The target was the RWD domain-containing protein from Spodoptera, and the binder was a nanobody; residues in both are numbered sequentially along the chains shown.

Target sequence: METDNLTKQDEEIEALSAIYGDDWAMESDKTRSYSIKILEKEYEVVLYVTMPEDYPSQSPPSYEFSAPWMDRKDKSELHQALDEIYLENIGECVVFQWVEKIREVLQTIKPKKRREVNERTKSKSPPTVSSDTSLKCSY

Starting nanobody sequence, the first baseline: QVQLVESGGGLVQPGRSLRLSCAASGYDFSSRLVAWYRQAPGKQRELVASILSKSLIYYADSVKGRFTISRDNGKNTVYLQMNSLKPEDTAVYYCNVPTSDYWGQGTQVTVSS

The predicted pose of the binder on its target:
């Protein structure tokens, strides 16, 4: 069972690396920690995950996300959405579903009234390799 | 500083009940997944139950029908009601926020005649 976990983790890591390319990064090999940069419209979220030994059989990854532009209520709702995905998929790998959920949320977030905060520096990043659900960001 | 404190463990006879509590400080449980795990000596830790909301709850097959997880957001506390206890339920019980990797110190439950 524990051996099966590591195999599933390695398969997921390989798939995520292939799908997200330069947006995927290993943060620490020792702690099995990774990051994924997710950019939709003008909004960016960086998802950080750490894969424990008992993932996926007994635990999810632990995660944090960086979205300094996102208000507290939206952050709380995103945490709940990601946790719900895990609870519905206990025993399975979930990082891809988490990334896709973040992408979906970013596509539906209504623009706030903004006071000209760096419109010219707007989220410049390369297009994602994921073709159907991504929005190209101007760079 | 996040602290999770389990309480309510003890020694009970088979067939009796216990109620475990997990109180959080420095962390708001109200919107996050909280889980109970247990670990018997020489065994791997196993997931017992998880709760996100009143309608989003998971139970392991070994405890389904006997254990009930619940939360009281006003007290920032999660409970595990354990009914019809069996010797096989003997373990240290931990509460945890799995997706943030916060763990309590555990509370011992011993079911023995």
């Amino acid at each position: 069972m524990e051996t099966d976990n590591l195999t599933k983790q390695d398969e997921e890591i390989e798939a995520l690396s292939a799908i997200y390319g330069d947006d995927w990064a290993m943060e620490s090999d020792k702690t099995r920690s990774y990051s994924i940069k997710i950019l939709e419209k003008e909004y960016e979220v960086v998802l950080y995950v750490t894969m424990p030994e008992d993932y996926p059989s007994q635990s999810p990854p632990s995660y944090e996300f960086s979205a300094p532009w996102m208000d507290r209520k939206d952050k709380s709702e995103l945490h709940q959405a990601l946790d719900e995905i895990y609870l519905e998929n206990i025993g399975e790998c979930v990082v891809f579903q988490w990334v896709e959920k973040i992408r979906e949320v970013l596509q539906t977030i209504k623009p706030k009234k903004r006071r000209e905060v760096n419109e010219r520096t707007k989220s410049k990043s390369p297009p994602t390799v994921s073709s159907d659900t991504s929005l190209k960001c101007s760079y | 500083q996040v602290q999770l404190v389990e309480s309510g463990g003890g020694l009970v006879q088979p067939g009796r009940s216990l109620r475990l509590s997990c109180a959080a400080s420095g962390y708001d449980f109200s919107s996050r997944l909280v889980a109970w795990y247990r670990q018997a000596p020489g065994k791997q830790r196993e997931l017992v139950a998880s709760i996100l909301s009143k309608s989003l709850i998971y139970y392991a097959d070994s405890v389904k029908g006997r254990f009930t997880i619940s939360r009281d957001n006003g007290k920032n506390t999660v409970y595990l009601q354990m009914n019809s206890l069996k010797p096989e339920d003997t373990a240290v019980y931990y509460c945890n926020v799995p997706t943030s990797d916060y763990w309590g110190q555990g509370t011992q439950v011993t079911v023995s005649s």

All structures and binding outcomes described here were estimated computationally, from predicted models and their interface scores, and none has been measured.

## S31D and I57T

The first mutant carried S31D in CDR1 and I57T in CDR2, and it came out ahead of the baseline in the prediction. S31 had hydrogen-bonded to target S76. D31 kept that bond and also rested against target S76 and Q80, plausibly because aspartate is the larger side chain. Position 57 had only a faint contact with target L87, before and after. L52 of the binder lost its contact with target Q80. The two substitutions were not separated, and both passed into the baseline.

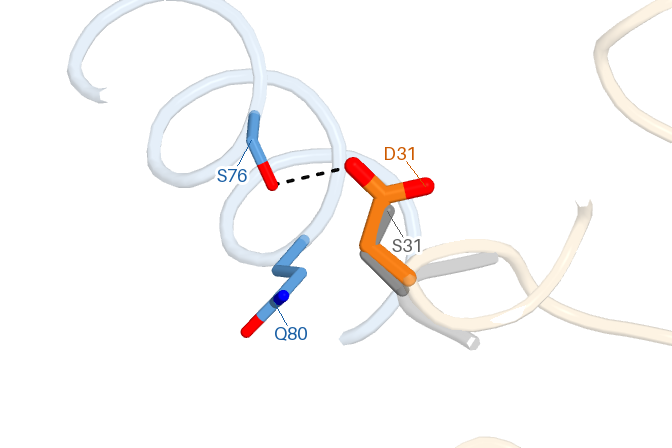
S31D beside target residues S76 and Q80, with the old side chain in gray, the new one in orange and the target in blue. Each close-up shows one of several predicted models, with close polar atoms joined by dashes; only those that persist from model to model count as bonds in the text.

## D31G and L56W

This mutant combined D31G in CDR1 with L56W in CDR2. It fell far behind in the prediction, and the baseline stood. D31 had bonded to target S76, while L56 had lain against target E84. No dependable placement was predicted for the mutant, so its new contacts cannot be read. Glycine has no side chain with which to replace the aspartate's contacts, which may have contributed, but the tryptophan changed at the same time.

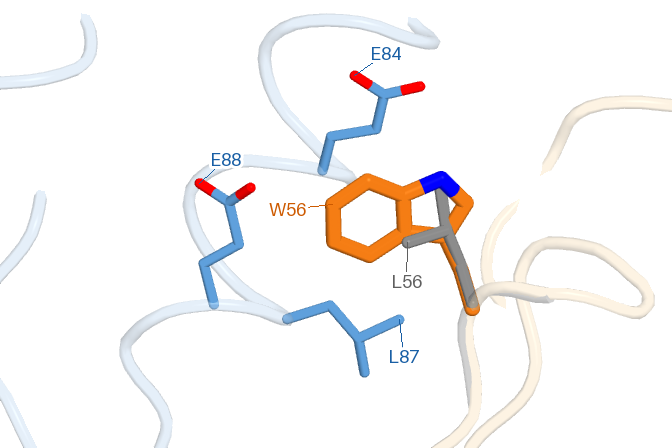
L56W near target residues E84, L87 and E88.

## S50N and L56F

With S50N and L56F, both in CDR2, the mutant came out far behind in the prediction and was not adopted. S50 had only grazed target L87, whereas N50 sat firmly against it. F56 kept the leucine's contact with target E84. Elsewhere, D31 lost its contact with target Q80, and R32 lost both its hydrogen bond to and its packing against target H79. A polar asparagine is a poor match for a greasy leucine, which may be part of the cause.

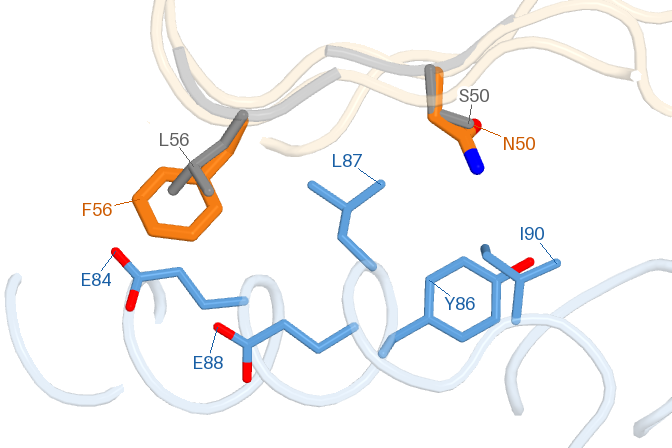
S50N and L56F with target residues E84, Y86, L87, E88 and I90.

## S50R and Y58D

S50R and Y58D, again both in CDR2, put the mutant far behind the baseline in the prediction, so neither was kept. Y58 had covered target I90, and S50 had lightly met target L87. The model offered no trustworthy pose for the replacements. One likely problem is polarity: both substitutions placed a charge where the baseline faced a hydrophobic target residue.

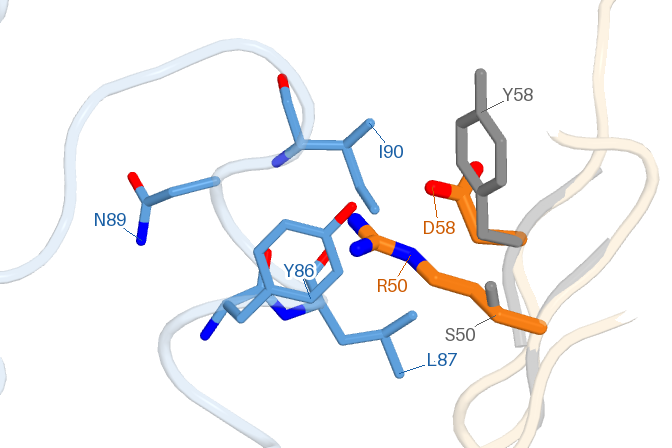
S50R and Y58D laid onto the earlier design's pose, near target residues Y86, L87, N89 and I90.

## D31Q and L33V

Here two CDR1 residues changed, D31Q and L33V, and the prediction placed the mutant far behind. The baseline was unchanged. D31 had supplied the bond to target S76. L33 had made a hydrogen bond to target D83 through its own backbone, while its side chain lay against target D83, Y86 and L87. The mutant's pose was too uncertain to show what became of these contacts, and the pair leaves open which substitution did the harm.

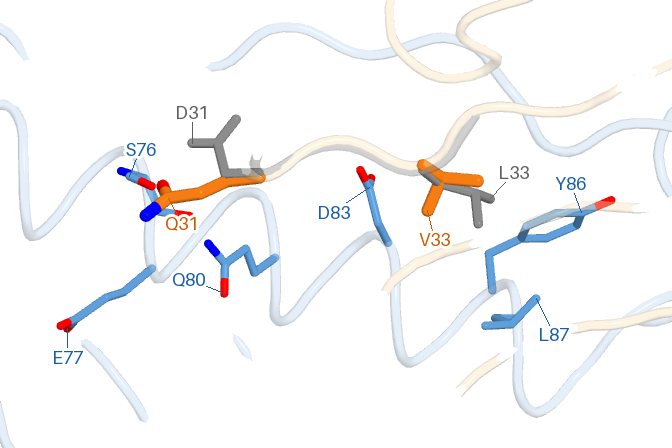
D31Q and L33V laid onto the earlier design's pose, near target residues S76, Q80, D83, Y86 and L87.

## L52F and S100Y

The mutant with L52F in CDR2 and S100Y in CDR3 trailed the baseline by a wide margin in the prediction, and both substitutions were dropped. L52 had rested against target D83 and E84, and S100 had only brushed target S62. Both new side chains are larger and aromatic, so crowding is a reasonable suspicion. Without a reliable pose, it remains only that.

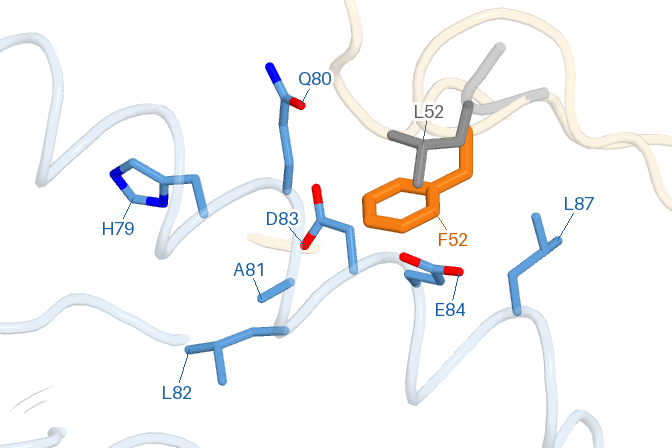
L52F laid onto the earlier design's pose, near target residues H79, Q80, D83, E84 and L87.

## R32H and L56M

R32H in CDR1 and L56M in CDR2 gave a mutant far behind in the prediction, and the baseline was retained. R32 had formed a salt bridge with target D83 and both bonded to and packed against target H79. H32 held no lasting target contact. The binder also settled in a different pose, with M56 against target E12, A15 and F96 instead of E84. Histidine is shorter and less reliably charged than arginine, which may have weakened the original anchoring.

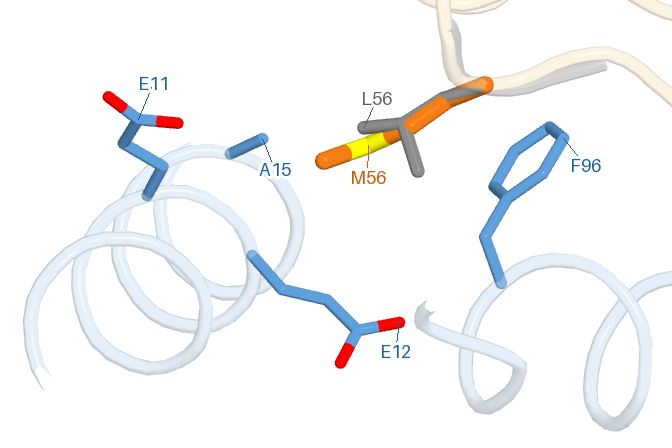
L56M near target residues E11, E12, A15 and F96, with the old binder laid onto the new pose.

## S30G and T99S

This mutant, with S30G in CDR1 and T99S in CDR3, finished level with the baseline in the prediction and was not carried forward. Residue 30 had no steady target contact in either form. T99 had touched target P60, Y63, D83 and W98, hydrogen-bonded to D83, and paired backbone to backbone with Y63. S99 kept only the pairing and the contact with Y63. R32 lost its polar links to target H79 and D83, and Y37 exchanged a bond to target S59 for packing against Q58. The contacts do not explain why so many losses left the prediction unchanged.

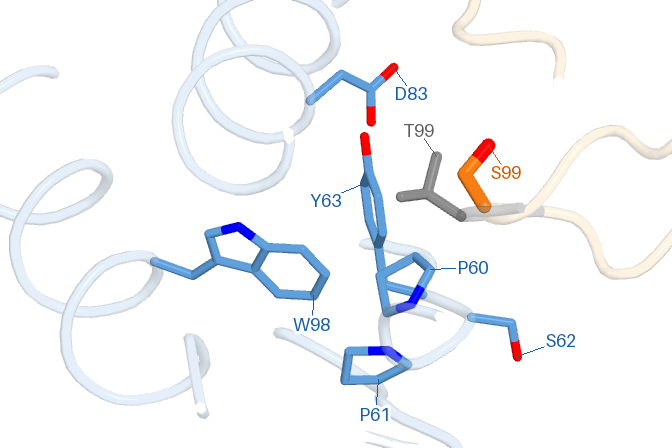
T99S with target residues P60, P61, S62, Y63, D83 and W98.

## L33Y and P98I

L33Y in CDR1 and P98I in CDR3 left the mutant far behind in the prediction, and the baseline stayed in place. Y33 lost the backbone bond to target D83, though it bonded to target E84 and lay against D83, E84 and L87. I98 left target P60 for D83, Y86 and L87. The whole pose shifted, and D31 lost its bond to target S76. Tyrosine's bulk may have disturbed the fit, although the isoleucine could equally have done so.

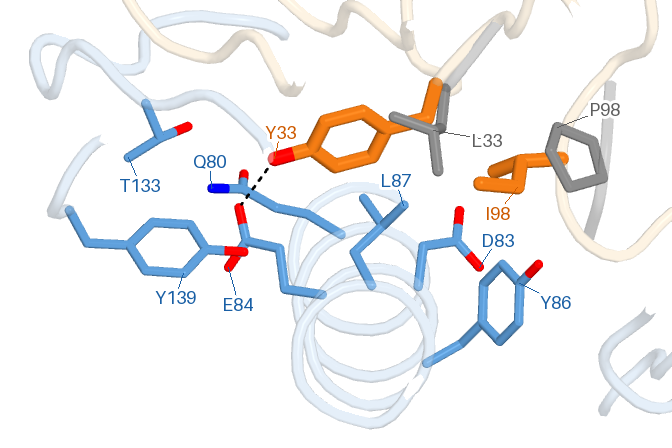
L33Y and P98I near target residues Q80, D83, E84, Y86 and L87, with the old binder laid onto the new pose.

## S100A and D101N

Two neighbours in CDR3 changed in this mutant, S100A and D101N, and it came out ahead in the prediction. Both joined the baseline. Each position made only a slight contact with target S62, before and after. The one other difference was a loss, that of the R32 hydrogen bond to target H79. The contacts therefore do not account for the gain, and the two substitutions cannot be told apart.

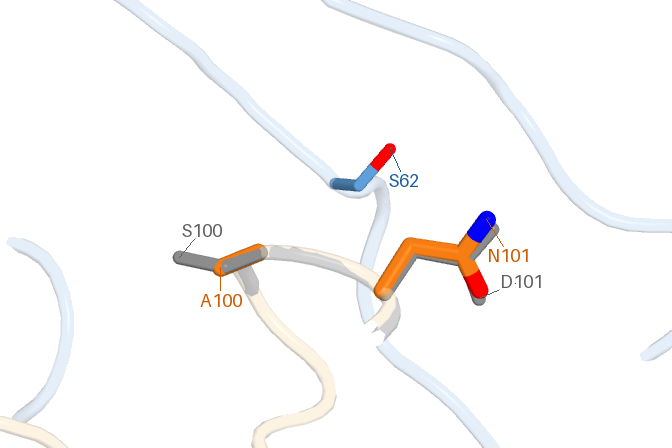
S100A and D101N beside target residue S62.

## S50L and A100Q

S50L in CDR2 and A100Q in CDR3 set the mutant behind in the prediction, and neither was kept. L50 gained packing against target Y86, and the side chain of Q100 hydrogen-bonded to the backbone of target Y63. Against those gains, D31 lost its bond to target S76, L33 its contact with L87, and Y37 its bond to S59. The larger side chains may have won local contacts at the expense of the surrounding fit.

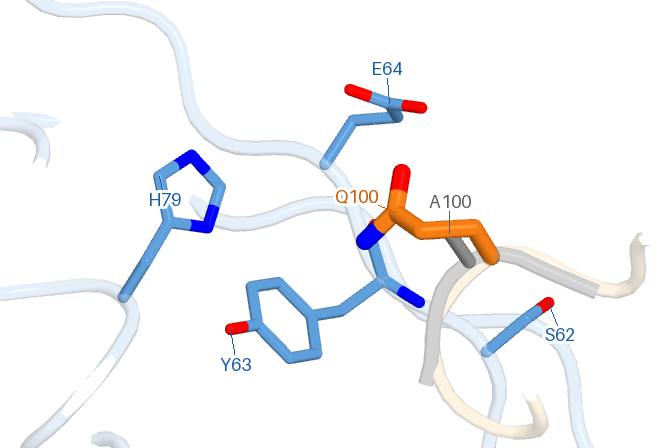
A100Q near target residues S62, Y63, E64 and H79.

## R32H and Y58M

R32H returned, this time with Y58M in CDR2, and the mutant again came out far behind in the prediction. The baseline held. H32 still lay against target H79 but lost the arginine's salt bridge with target D83, a natural consequence of giving up a firm positive charge. M58 kept the contact with target I90. Y37 lost its bond to target S59, and T99 its contact with W98.

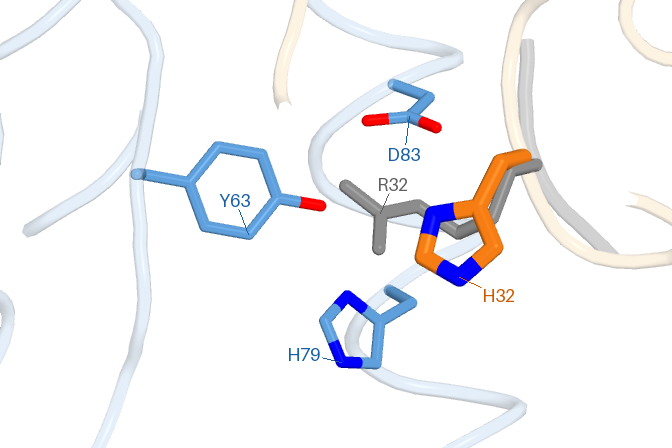
R32H near target residues Y63, H79 and D83.

## P98G and T99S

In this CDR3 mutant, P98G and T99S together came out behind in the prediction, and the baseline did not change. P98 had packed against target P60, but G98 made only slight contacts with P60, P61 and S62, as expected from the loss of a side chain. S99 again kept its pairing with target Y63 while losing the links to P60, D83 and W98. A new salt bridge from binder R45 to target D54 did not offset the overall result.

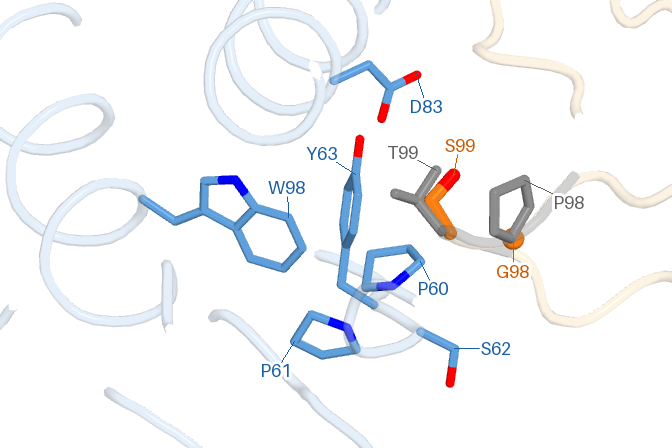
P98G and T99S with target residues P60, P61, S62, Y63, D83 and W98.

## D31Q and P98L

D31Q in CDR1 and P98L in CDR3 took the mutant far behind in the prediction, so both were discarded. Q31 stayed against target Q80 but lost the bond to target S76. L98 kept P60 and added Y86. Y37 also lost its bond to target S59, and T99 its packing against D83. Glutamine lacks aspartate's negative charge, which may matter here, though the leucine's share is unknown.

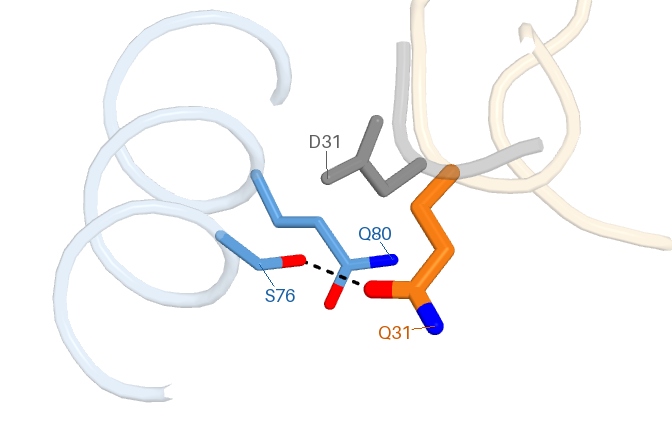
D31Q beside target residues S76 and Q80.

## S50A and Y58F

The CDR2 pair S50A and Y58F finished level with the baseline in the prediction and was not adopted. A50 kept the faint contact with target L87, and F58 kept the packing against target I90. Phenylalanine differs from tyrosine only by lacking the hydroxyl, so the aromatic ring probably supplies most of what this position needs.

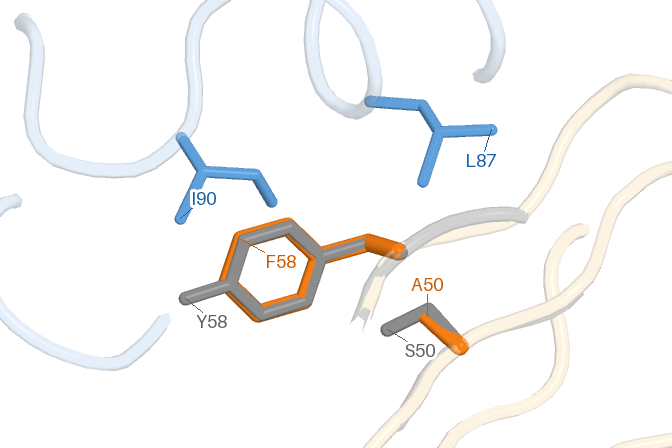
S50A and Y58F near target residues L87 and I90.

## L33V and L56K

With L33V in CDR1 and L56K in CDR2, the mutant came out ahead in the prediction, and both substitutions entered the baseline. V33 preserved the backbone bond to target D83 and the contacts with D83 and L87, giving up only Y86. K56 stayed against target E84 and added a salt bridge with it. That pairing of opposite charges is the likeliest source of the gain, though valine's part was not isolated.

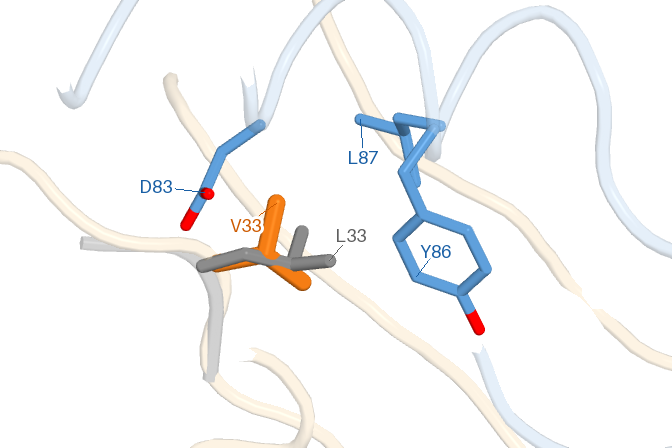
L33V near target residues D83, Y86 and L87.

## K56Y and T99N

K56Y in CDR2 and T99N in CDR3 produced a mutant far behind in the prediction, and the baseline remained. Y56 packed against target E84 and E88 but could not replace lysine's salt bridge, since it carries no positive charge. N99 kept its hydrogen bonds to target Y63 and D83 yet lost packing against D83 and W98. D31 also lost its packing against target S76 and Q80.

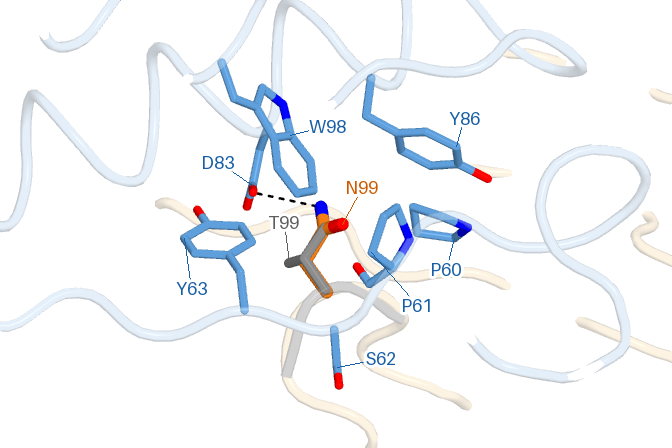
T99N near target residues P60, Y63, D83, Y86 and W98.

## D31S and V33M

The CDR1 pair D31S and V33M came out behind in the prediction and was not kept. S31 made only slight contacts around target S76 and lost the aspartate's bond to it. M33 held the backbone bond to target D83 and regained contact with Y86. K56 gained a salt bridge with target E88 but lost its packing against E84. The smaller, uncharged serine offers less to this site, a plausible but unisolated cause.

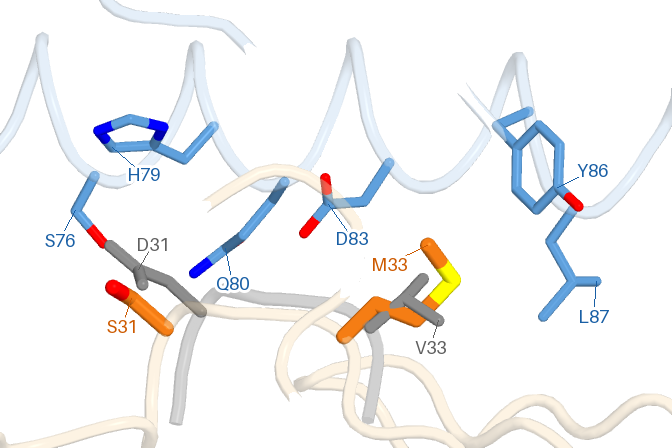
D31S and V33M near target residues S76, H79, Q80, D83, Y86 and L87.

## What this target favors

The best design carried S31D, L33V, L56K, I57T, S100A and D101N, and came out far ahead of the starting nanobody in the prediction.

Final nanobody sequence: QVQLVESGGGLVQPGRSLRLSCAASGYDFSDRVVAWYRQAPGKQRELVASILSKSKTYYADSVKGRFTISRDNGKNTVYLQMNSLKPEDTAVYYCNVPTANYWGQGTQVTVSS

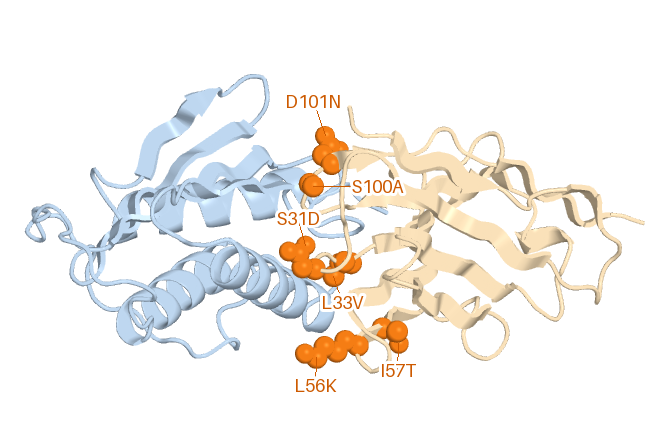
The whole final complex, with the target in pale blue, the binder in pale orange and the side chains that differ from the start as orange spheres.

The predictions favor charge complementarity in two places. R32 faces target D83, and both mutants with histidine there fell far behind. K56 faces target E84, where tryptophan, phenylalanine, methionine and tyrosine all appeared in mutants that lost heavily. At position 31, aspartate suits target S76 and Q80 better than glycine, glutamine or serine appeared to, though always with a second substitution present.

Position 33 favors a modest aliphatic side chain, leucine or valine, beside target L87, with its backbone bonded to D83. Position 58 favors an aromatic ring over target I90. Position 50 is best kept small, as serine or alanine. In CDR3, P98 and T99 meet target P60 and Y63. Replacing P98 never helped, and serine at 99 was tolerated once but not when combined with P98G. Y37 and L47, which bond to target Q58, were never varied.

The predictions advise against bulk at position 50, charge at 50 or 58, and loss of the charged partners at 32 and 56. Because every mutant carried two substitutions, these remain leanings, not isolated effects.